# A minibinder on the helix and loop surface of an aldolase

The starting design was a helical minibinder of 88 residues, modelled with its first two helices lying against an aldolase from Alphaproteobacteria.

Target sequence, which may be one domain of the enzyme: MSAPICTQKKTTFQKGHFMSTFDDRERAEEARYALDQETQFKVMARRNKLLGIWAADLMGLSGADAEAYAKSVVLADLEEAGDEDVFRKVRKDFDEAGIDRTDARIREQMAQLLPIAREQILKDK

Starting binder: SSLENLVDLIVEYGRMLIEELGVSPEKAFEVMVRKLFFYIGASPEARERIHRKRMRKFRRELRRLGRVDFEIVRELLLEVVDEIQAAN

In silico complex, binder last:
């Protein structure tokens, strides 16, 4: 039996990492402002619906139950920033359903679905 | 206009909060106004002033009618849009 070895070879760039994360968030906000506000609202609602469909599938929901769940995720976006409300809802529902997905995996799905949602909305224009 | 369409989408969103999720009318109105602040952009100072003013008017109309009138909500949100644009 061997324990994993955690090596600390990299220089810790806490300030650099924070600045990179801040720059990514700022760029996302600027891209959102580049679209008209109606389109941006639709894109976020679509992203949240797609996330709800993804989460419903993992929880074994189908048909009308899956659609109702996806709507509940869309409606969970109550705060101006949006993403944290939606993340917390999916996190809570996964915990209650016994779905073993990490916080990072959920956030990754949210990020991956954004350009997909944008493409779908722009195609419908 | 695009902003009028945004208001219509937000009103429908607020209707679902109230009718399907049972969110109180006042909370739903707060959420609708915050969505406008987010998608249009407004300074923190303008947000506080505009929200307080429009929530007061919303409460007055809610008390007068005894129910939520979504045409009045739409008009109030259009006024919020105008006030945001004037402050920017």

On the binder's first helix, Leu6, Leu9, Ile10 and Tyr13 gathered around the target's Phe41, while Tyr13, Met16, Leu17 and Leu21 covered the target's Leu75. The second helix placed Tyr39 beside that same phenylalanine and ran along an acidic target loop stretching from Asp77 to Ala81.

All structures and shifts in binding described here were computed, and none was measured. Each step altered the incumbent, meaning the best design up to that point, and changes were carried forward only if they improved the prediction.

## The second helix

Step 1 changed the binder's Lys35 to Asn, and computed binding went down sharply. The lysine had rested against the target's Asp77, forming a salt bridge with its side chain and a hydrogen bond with its backbone. Asparagine is shorter and uncharged, so it probably could not replace that link. The variant could not be placed reliably on the target.

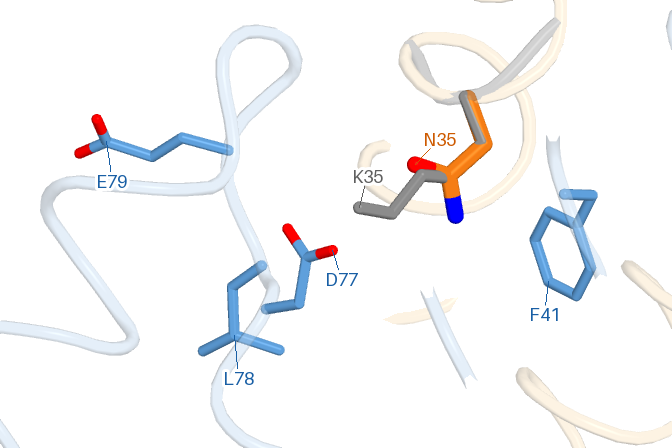
Binder Lys35 (old side chain, gray) to Asn (new, orange), overlaid on the earlier pose, with target Phe41, Asp77, Leu78 and Glu79 in blue. Here and below, any dashes link polar atoms that lie close in one sampled model; the discussion ignores those that don't recur across predictions.

In step 2, binder Tyr39 to Ile was predicted to be very damaging. The tyrosine had spanned the target's Gln37, Gln40, Phe41 and Met44, and without it no convincing complex emerged. A compact, branched side chain presumably could not cover the same stretch of helix.

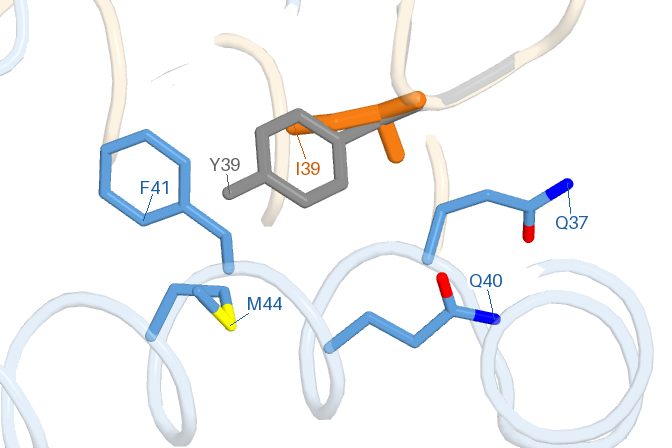
Binder Tyr39 to Ile, overlaid on the earlier pose beside target Gln37, Gln40, Phe41 and Met44.

## The hydrophobic face and its margins

Step 3 combined binder Leu6 to Met with Val31 to Ala, a pair expected to reduce affinity. Leu6 had nestled against the target's Gln37, Glu38 and Phe41, and Val31 against its Leu78. The binder now sat differently, with the methionine finding no lasting partner and the alanine only grazing target Leu75. Either change could have been responsible.

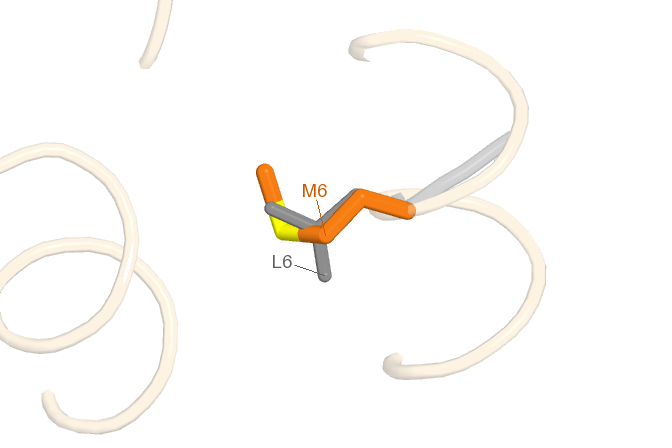
Binder Leu6 to Met, with the old binder overlaid on the new pose and no target residue near enough to draw.

Binder Leu17 to Gly, in step 4, was predicted to be tolerated, though it offered no gain and was not kept. The leucine had lain against target Leu75 and Leu78, whereas glycine scarcely reached Leu78. Binder Tyr13 lost its hydrogen bonds to the backbone of target Leu75 and Asp77 but gained contact with Val74, and binder Lys27 bonded to the backbone of target Glu79. These gains may have offset the losses.

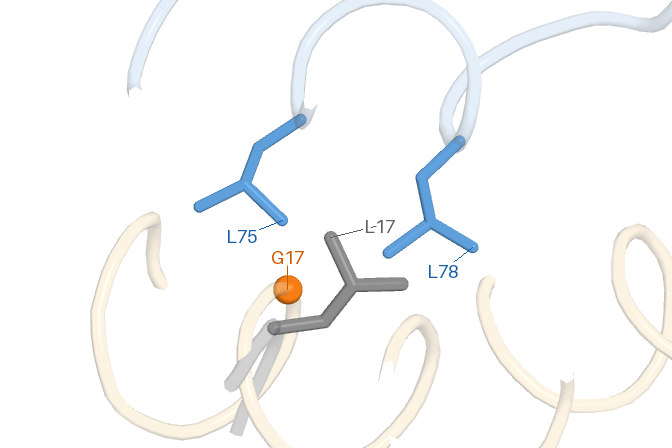
Binder Leu17 to Gly beside target Leu75 and Leu78.

Step 5, binder Leu9 to Met, was expected to hurt badly. The leucine had leaned on the target's Phe41 and Lys42, and the variant had no dependable binding position. Methionine is also hydrophobic, so its longer, more flexible shape may have mattered, but the contacts did not explain so large a drop.

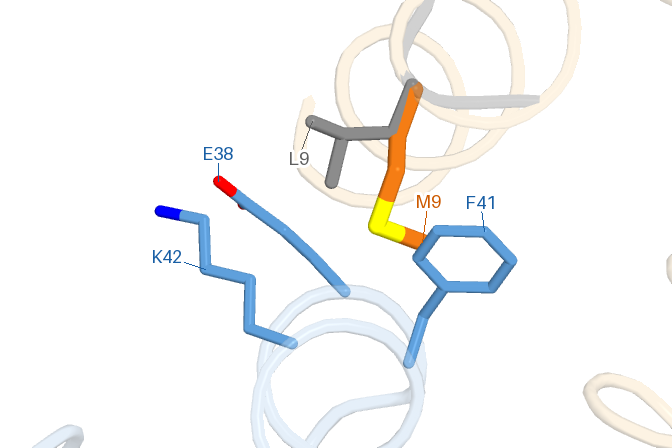
Binder Leu9 to Met, overlaid on the earlier pose near target Glu38, Phe41 and Lys42.

Step 6 changed binder Met16 to Phe and Ile40 to Pro, which together were predicted to be severely harmful. Met16 had helped cover target Leu75, while Ile40 had only brushed target Gln37. The variant's placement was uncertain. Proline can disrupt a helix and a rigid ring can crowd its neighbours, but neither effect was tested alone.

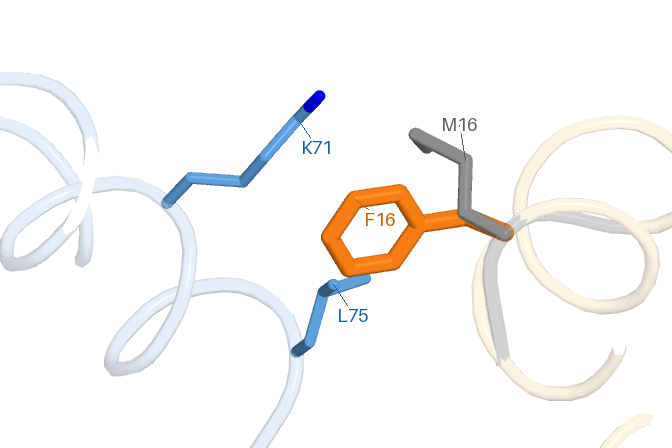
Binder Met16 to Phe, overlaid on the earlier pose near target Lys71 and Leu75.

Step 7 changed binder Ile40 to Ala and Ala42 to Trp, and the pair was expected to enhance affinity. Both entered the incumbent. Ala40 still only brushed target Gln37, and Trp42, in a binder loop, made no persistent contact. The gains lay elsewhere: binder Ser2 hydrogen bonded to target Gln37, and binder Tyr13 met target Val74 and bonded to its backbone. This suggested an indirect effect on how the binder was seated, which could not be credited to either change alone.

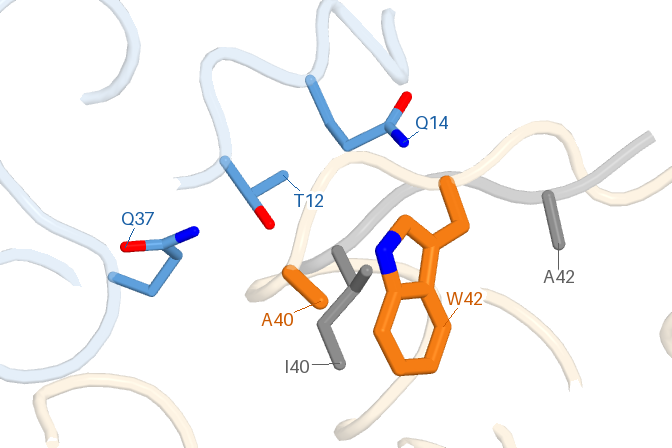
Binder Ile40 to Ala and Ala42 to Trp, with the old binder overlaid on the new pose and target Thr12, Gln14 and Gln37 drawn.

Binder Leu9 to Gln and Phe38 to Leu made up step 8 and were predicted to be harmless, leaving the incumbent in place. The binder adopted a different orientation. Where Leu9 had touched target Glu38, Phe41 and Lys42, glutamine touched Gln37, Glu38 and Phe41 and hydrogen bonded to the backbone of Gln37, Glu38 and Gln40. Binder Leu38 kept contact with target Glu80 but lacked the ring's contacts with Phe18 and Ala81. The new polar bonds may have balanced the lost packing.

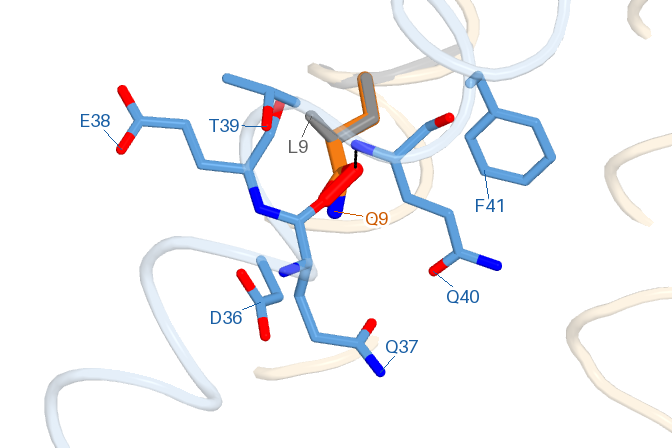
Binder Leu9 to Gln, with the old binder overlaid on the new pose beside target Asp36 through Phe41.

## The two ends of the first helix

With binder Ser2 to Asn in step 9, computed binding went down. Asparagine preserved the hydrogen bond to target Gln37 and added contact with Asp36, while binder Phe38 lost touch with target Ala81. The local contacts gave no clear reason for the decline.

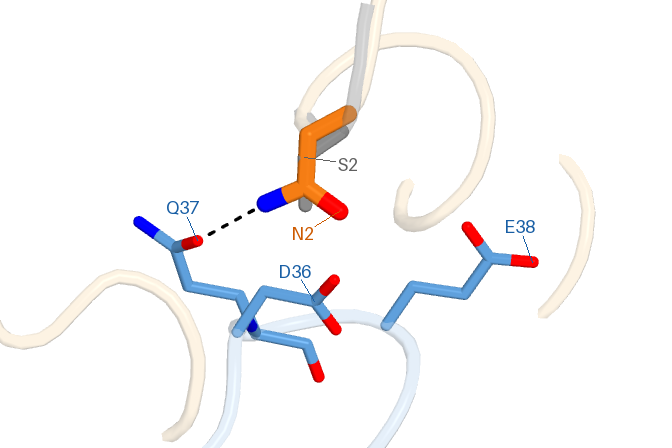
Binder Ser2 to Asn beside target Asp36, Gln37 and Glu38.

Step 10 paired binder Glu20 to Tyr with Gln85 to Met and was expected to hurt. The glutamate had formed a salt bridge with target Lys71. In a rearranged complex, the tyrosine lay against target Phe41 and Lys42 instead. Position 85, on the binder's fourth helix, had no stable target contact before or after, so the lost charge pair was the likelier cause, though not an isolated one.

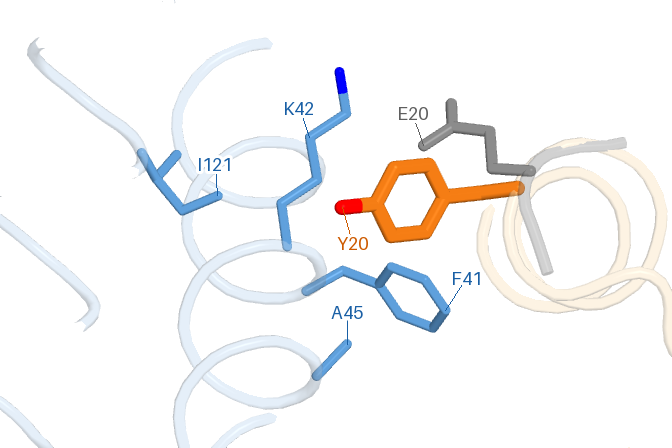
Binder Glu20 to Tyr, with the old binder overlaid on the new pose near target Phe41, Lys42, Ala45 and Ile121.

Binder Glu20 to Lys, the only change in step 11, was predicted to be harmful. The salt bridge to target Lys71 disappeared, leaving just a glancing contact with target Leu75. Together with the previous step, this suggested that the site favored a negative charge opposite the target's lysine.

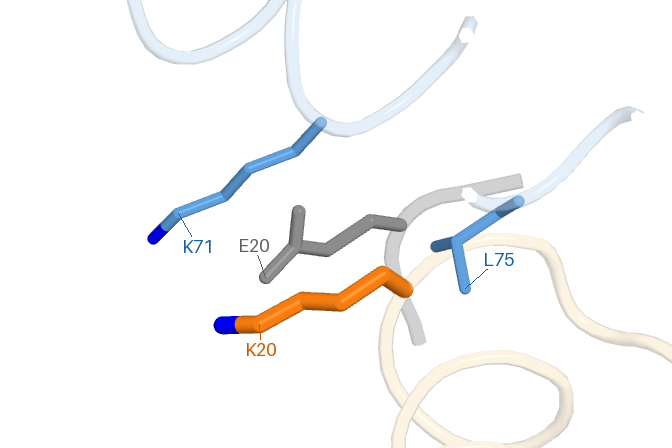
Binder Glu20 to Lys beside target Lys71 and Leu75.

## Around the target's Leu75 and Leu78

Step 12 changed binder Val31 to Leu and Arg34 to Lys, and was expected to reduce affinity greatly. In the incumbent, Val31 met target Leu78, while Arg34 lay along target Glu79 and Glu80 and formed a salt bridge with Glu79. The variant yielded no trustworthy arrangement. Both changes preserved chemical class, which pointed to shape or reach without showing which position mattered.

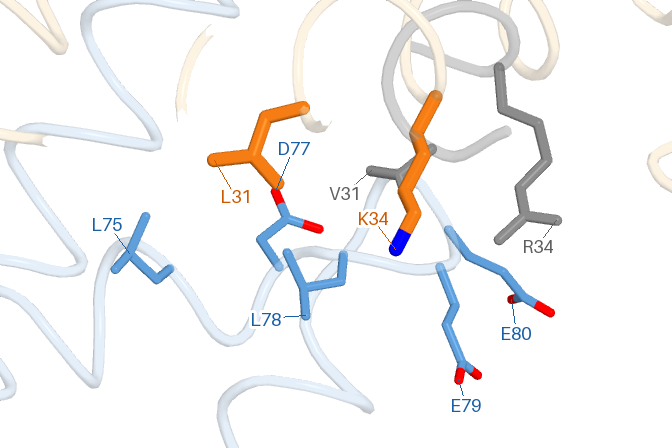
Binder Arg34 to Lys and Val31 to Leu near target Leu75, Asp77, Leu78, Glu79 and Glu80.

In step 13, binder Leu21 to Arg was predicted to be advantageous and joined the incumbent. Arginine retained the leucine's contact with target Leu75, extended to Leu78 and hydrogen bonded to the Leu75 backbone. Its long hydrocarbon stem can lie against leucines while its tip donates a bond to a carbonyl. That apparently outweighed the loss of backbone hydrogen bonds from binder Tyr13 to target Leu75 and from binder Lys35 to target Glu79.

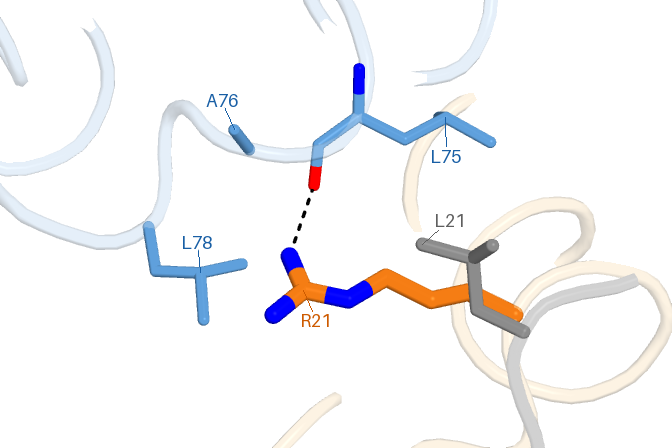
Binder Leu21 to Arg beside target Leu75, Ala76 and Leu78.

Step 14 took binder Leu17 to Glu, and computed binding went down steeply. Glutamate still met target Leu75 but no longer Leu78, and the binder shifted. Its Tyr13 gained contact with target Ala45 but lost its bonds to the Val74 and Asp77 backbone, and its Lys35 lost the salt bridge to target Asp77. Since glycine had been tolerated here earlier, the likely problem was a negative charge among leucines and near an acidic loop, more than the absence of Leu17.

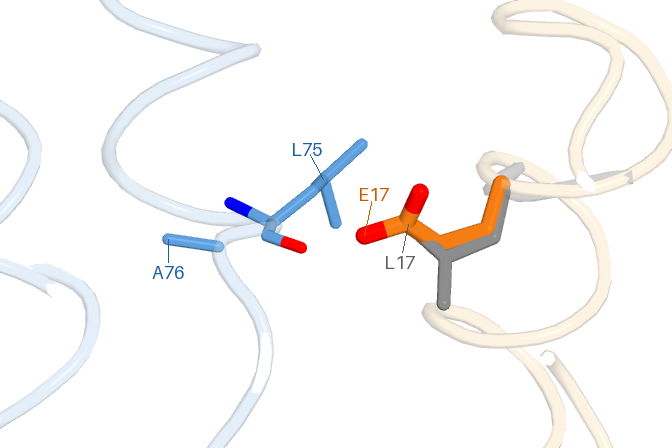
Binder Leu17 to Glu, with the old binder overlaid on the new pose near target Leu75 and Ala76.

Binder Val31 to Ile and Ala40 to Leu, in step 15, were predicted to be highly damaging. Isoleucine maintained the contact with target Leu78, and Leu40 only skimmed target Tyr33 and Gln37. Binder Tyr13 regained its bond to the backbone of target Leu75, but binder Leu9, Tyr13 and Tyr39 parted from target Glu38, Val74 and Met44, respectively. Extra bulk at either position may have disturbed the wider fit.

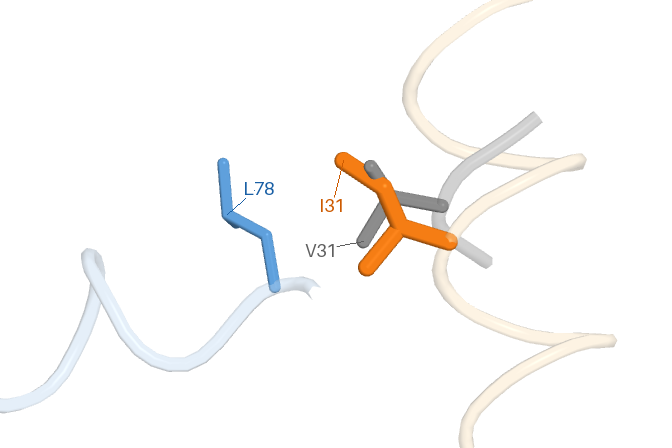
Binder Val31 to Ile beside target Leu78.

## Between the target's acidic loop and Phe41

Step 16, binder Lys35 to Met, was expected to hurt a great deal. No reliable complex was found. Methionine resembles the stem of lysine but can supply neither the salt bridge to target Asp77 nor the hydrogen bond to its backbone. With asparagine also having fared poorly, the charged tip appeared to be the important feature.

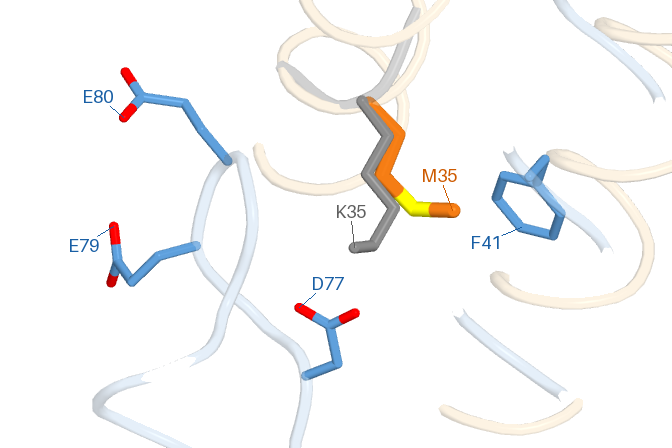
Binder Lys35 to Met, overlaid on the earlier pose near target Phe41, Asp77, Glu79 and Glu80.

After binder Tyr39 to Leu and Ala40 to Glu in step 17, computed binding went far down. The tyrosine had covered target Gln40, Phe41 and Met44, while the alanine had hardly reached Gln37. The variant had no well-defined position. Losing the ring was a plausible cause, given step 2, although the new charge may have contributed.

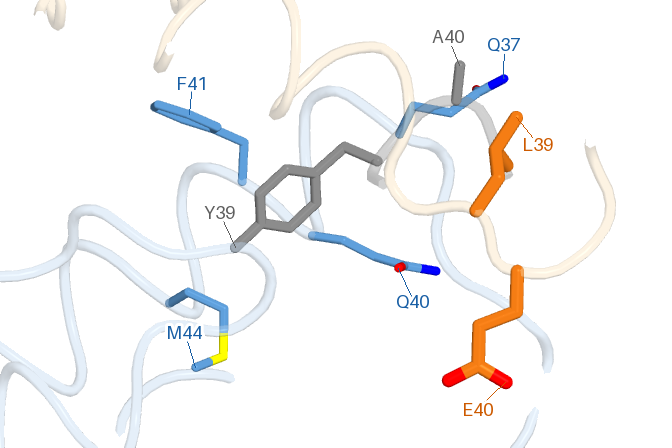
Binder Tyr39 to Leu and Ala40 to Glu, overlaid on the earlier pose near target Gln37, Gln40, Phe41 and Met44.

Step 18 combined binder Leu9 to Val with Arg34 to Tyr and was predicted to be tolerated, without displacing the incumbent. Valine held on to target Glu38 and Phe41 but not Lys42. Tyrosine gave up the arginine's salt bridge to target Glu79 and bond to the Leu78 backbone, and only grazed Glu80. Binder Asn5 lost its hydrogen bond to target Glu38, and binder Leu6 its contact with target Phe41. Binder Lys35 may have compensated, reaching target Phe41 and moving its backbone bond from Asp77 to Glu79.

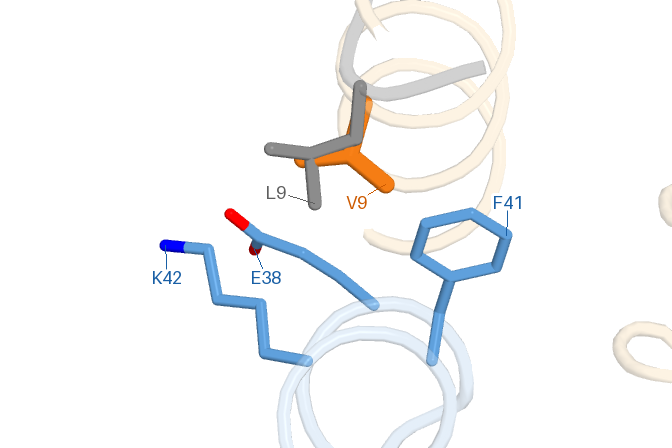
Binder Leu9 to Val beside target Glu38, Phe41 and Lys42.

In step 19, binder Tyr13 to Thr and Tyr39 to Gln were expected to reduce affinity drastically. Tyr13 had bridged target Phe41, Val74 and Leu75 while bonding to the backbone of Val74 and Asp77, and binder Tyr39 had also flanked Phe41. The variant could not be positioned with any certainty. Smaller polar side chains probably left this hydrophobic surface poorly covered, but their separate costs were unknown.

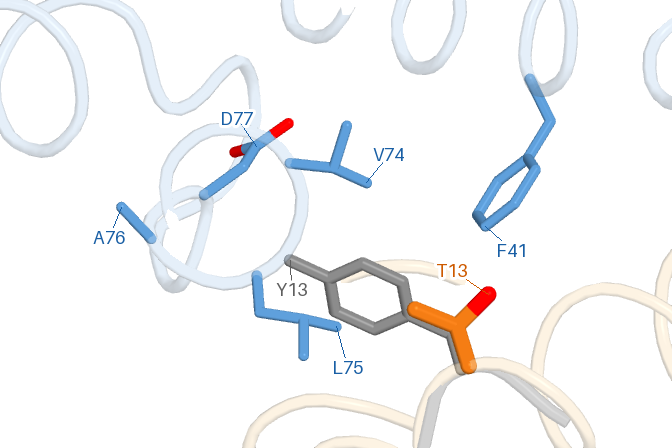
Binder Tyr13 to Thr, overlaid on the earlier pose near target Phe41 and Val74 through Asp77.

## The whole interface

The best design was the incumbent from step 13, carrying Ile40 to Ala, Ala42 to Trp and Leu21 to Arg. Its predicted binding was far better than that of the starting design, and its interface was modelled with confidence.

Final binder: SSLENLVDLIVEYGRMLIEERGVSPEKAFEVMVRKLFFYAGWSPEARERIHRKRMRKFRRELRRLGRVDFEIVRELLLEVVDEIQAAN

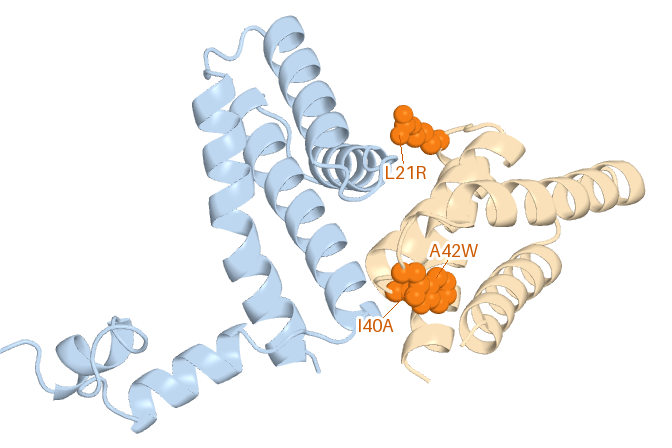
The final complex, with the target in pale blue, the binder in pale orange and the side chains changed from the start as orange spheres.

The predictions favored a binder that covered the target's Phe41, Leu75 and Leu78 and paired with the charges around them. The clearest preferences on the binder were for an aromatic ring at 39, a positive tip at 35 facing target Asp77, a negative charge at 20 facing target Lys71, and arginine at 21 for both packing and a backbone bond. Binder Tyr13 was central to the modelled interface, although it was never changed alone. Ala40 and Trp42 were favored as a pair, and serine was preferred to asparagine at position 2.

Binder position 9 accepted glutamine or valine alongside other changes, but not methionine, and position 17 accepted glycine but not glutamate. Every pair that replaced Val31, or put proline, leucine or glutamate at 40, lowered computed binding, so valine and alanine remained the safer choices there. Above all, the predictions argued against stripping the ring from the binder's Tyr39, neutralizing its Lys35 or placing an acid at position 17 against the target's leucines.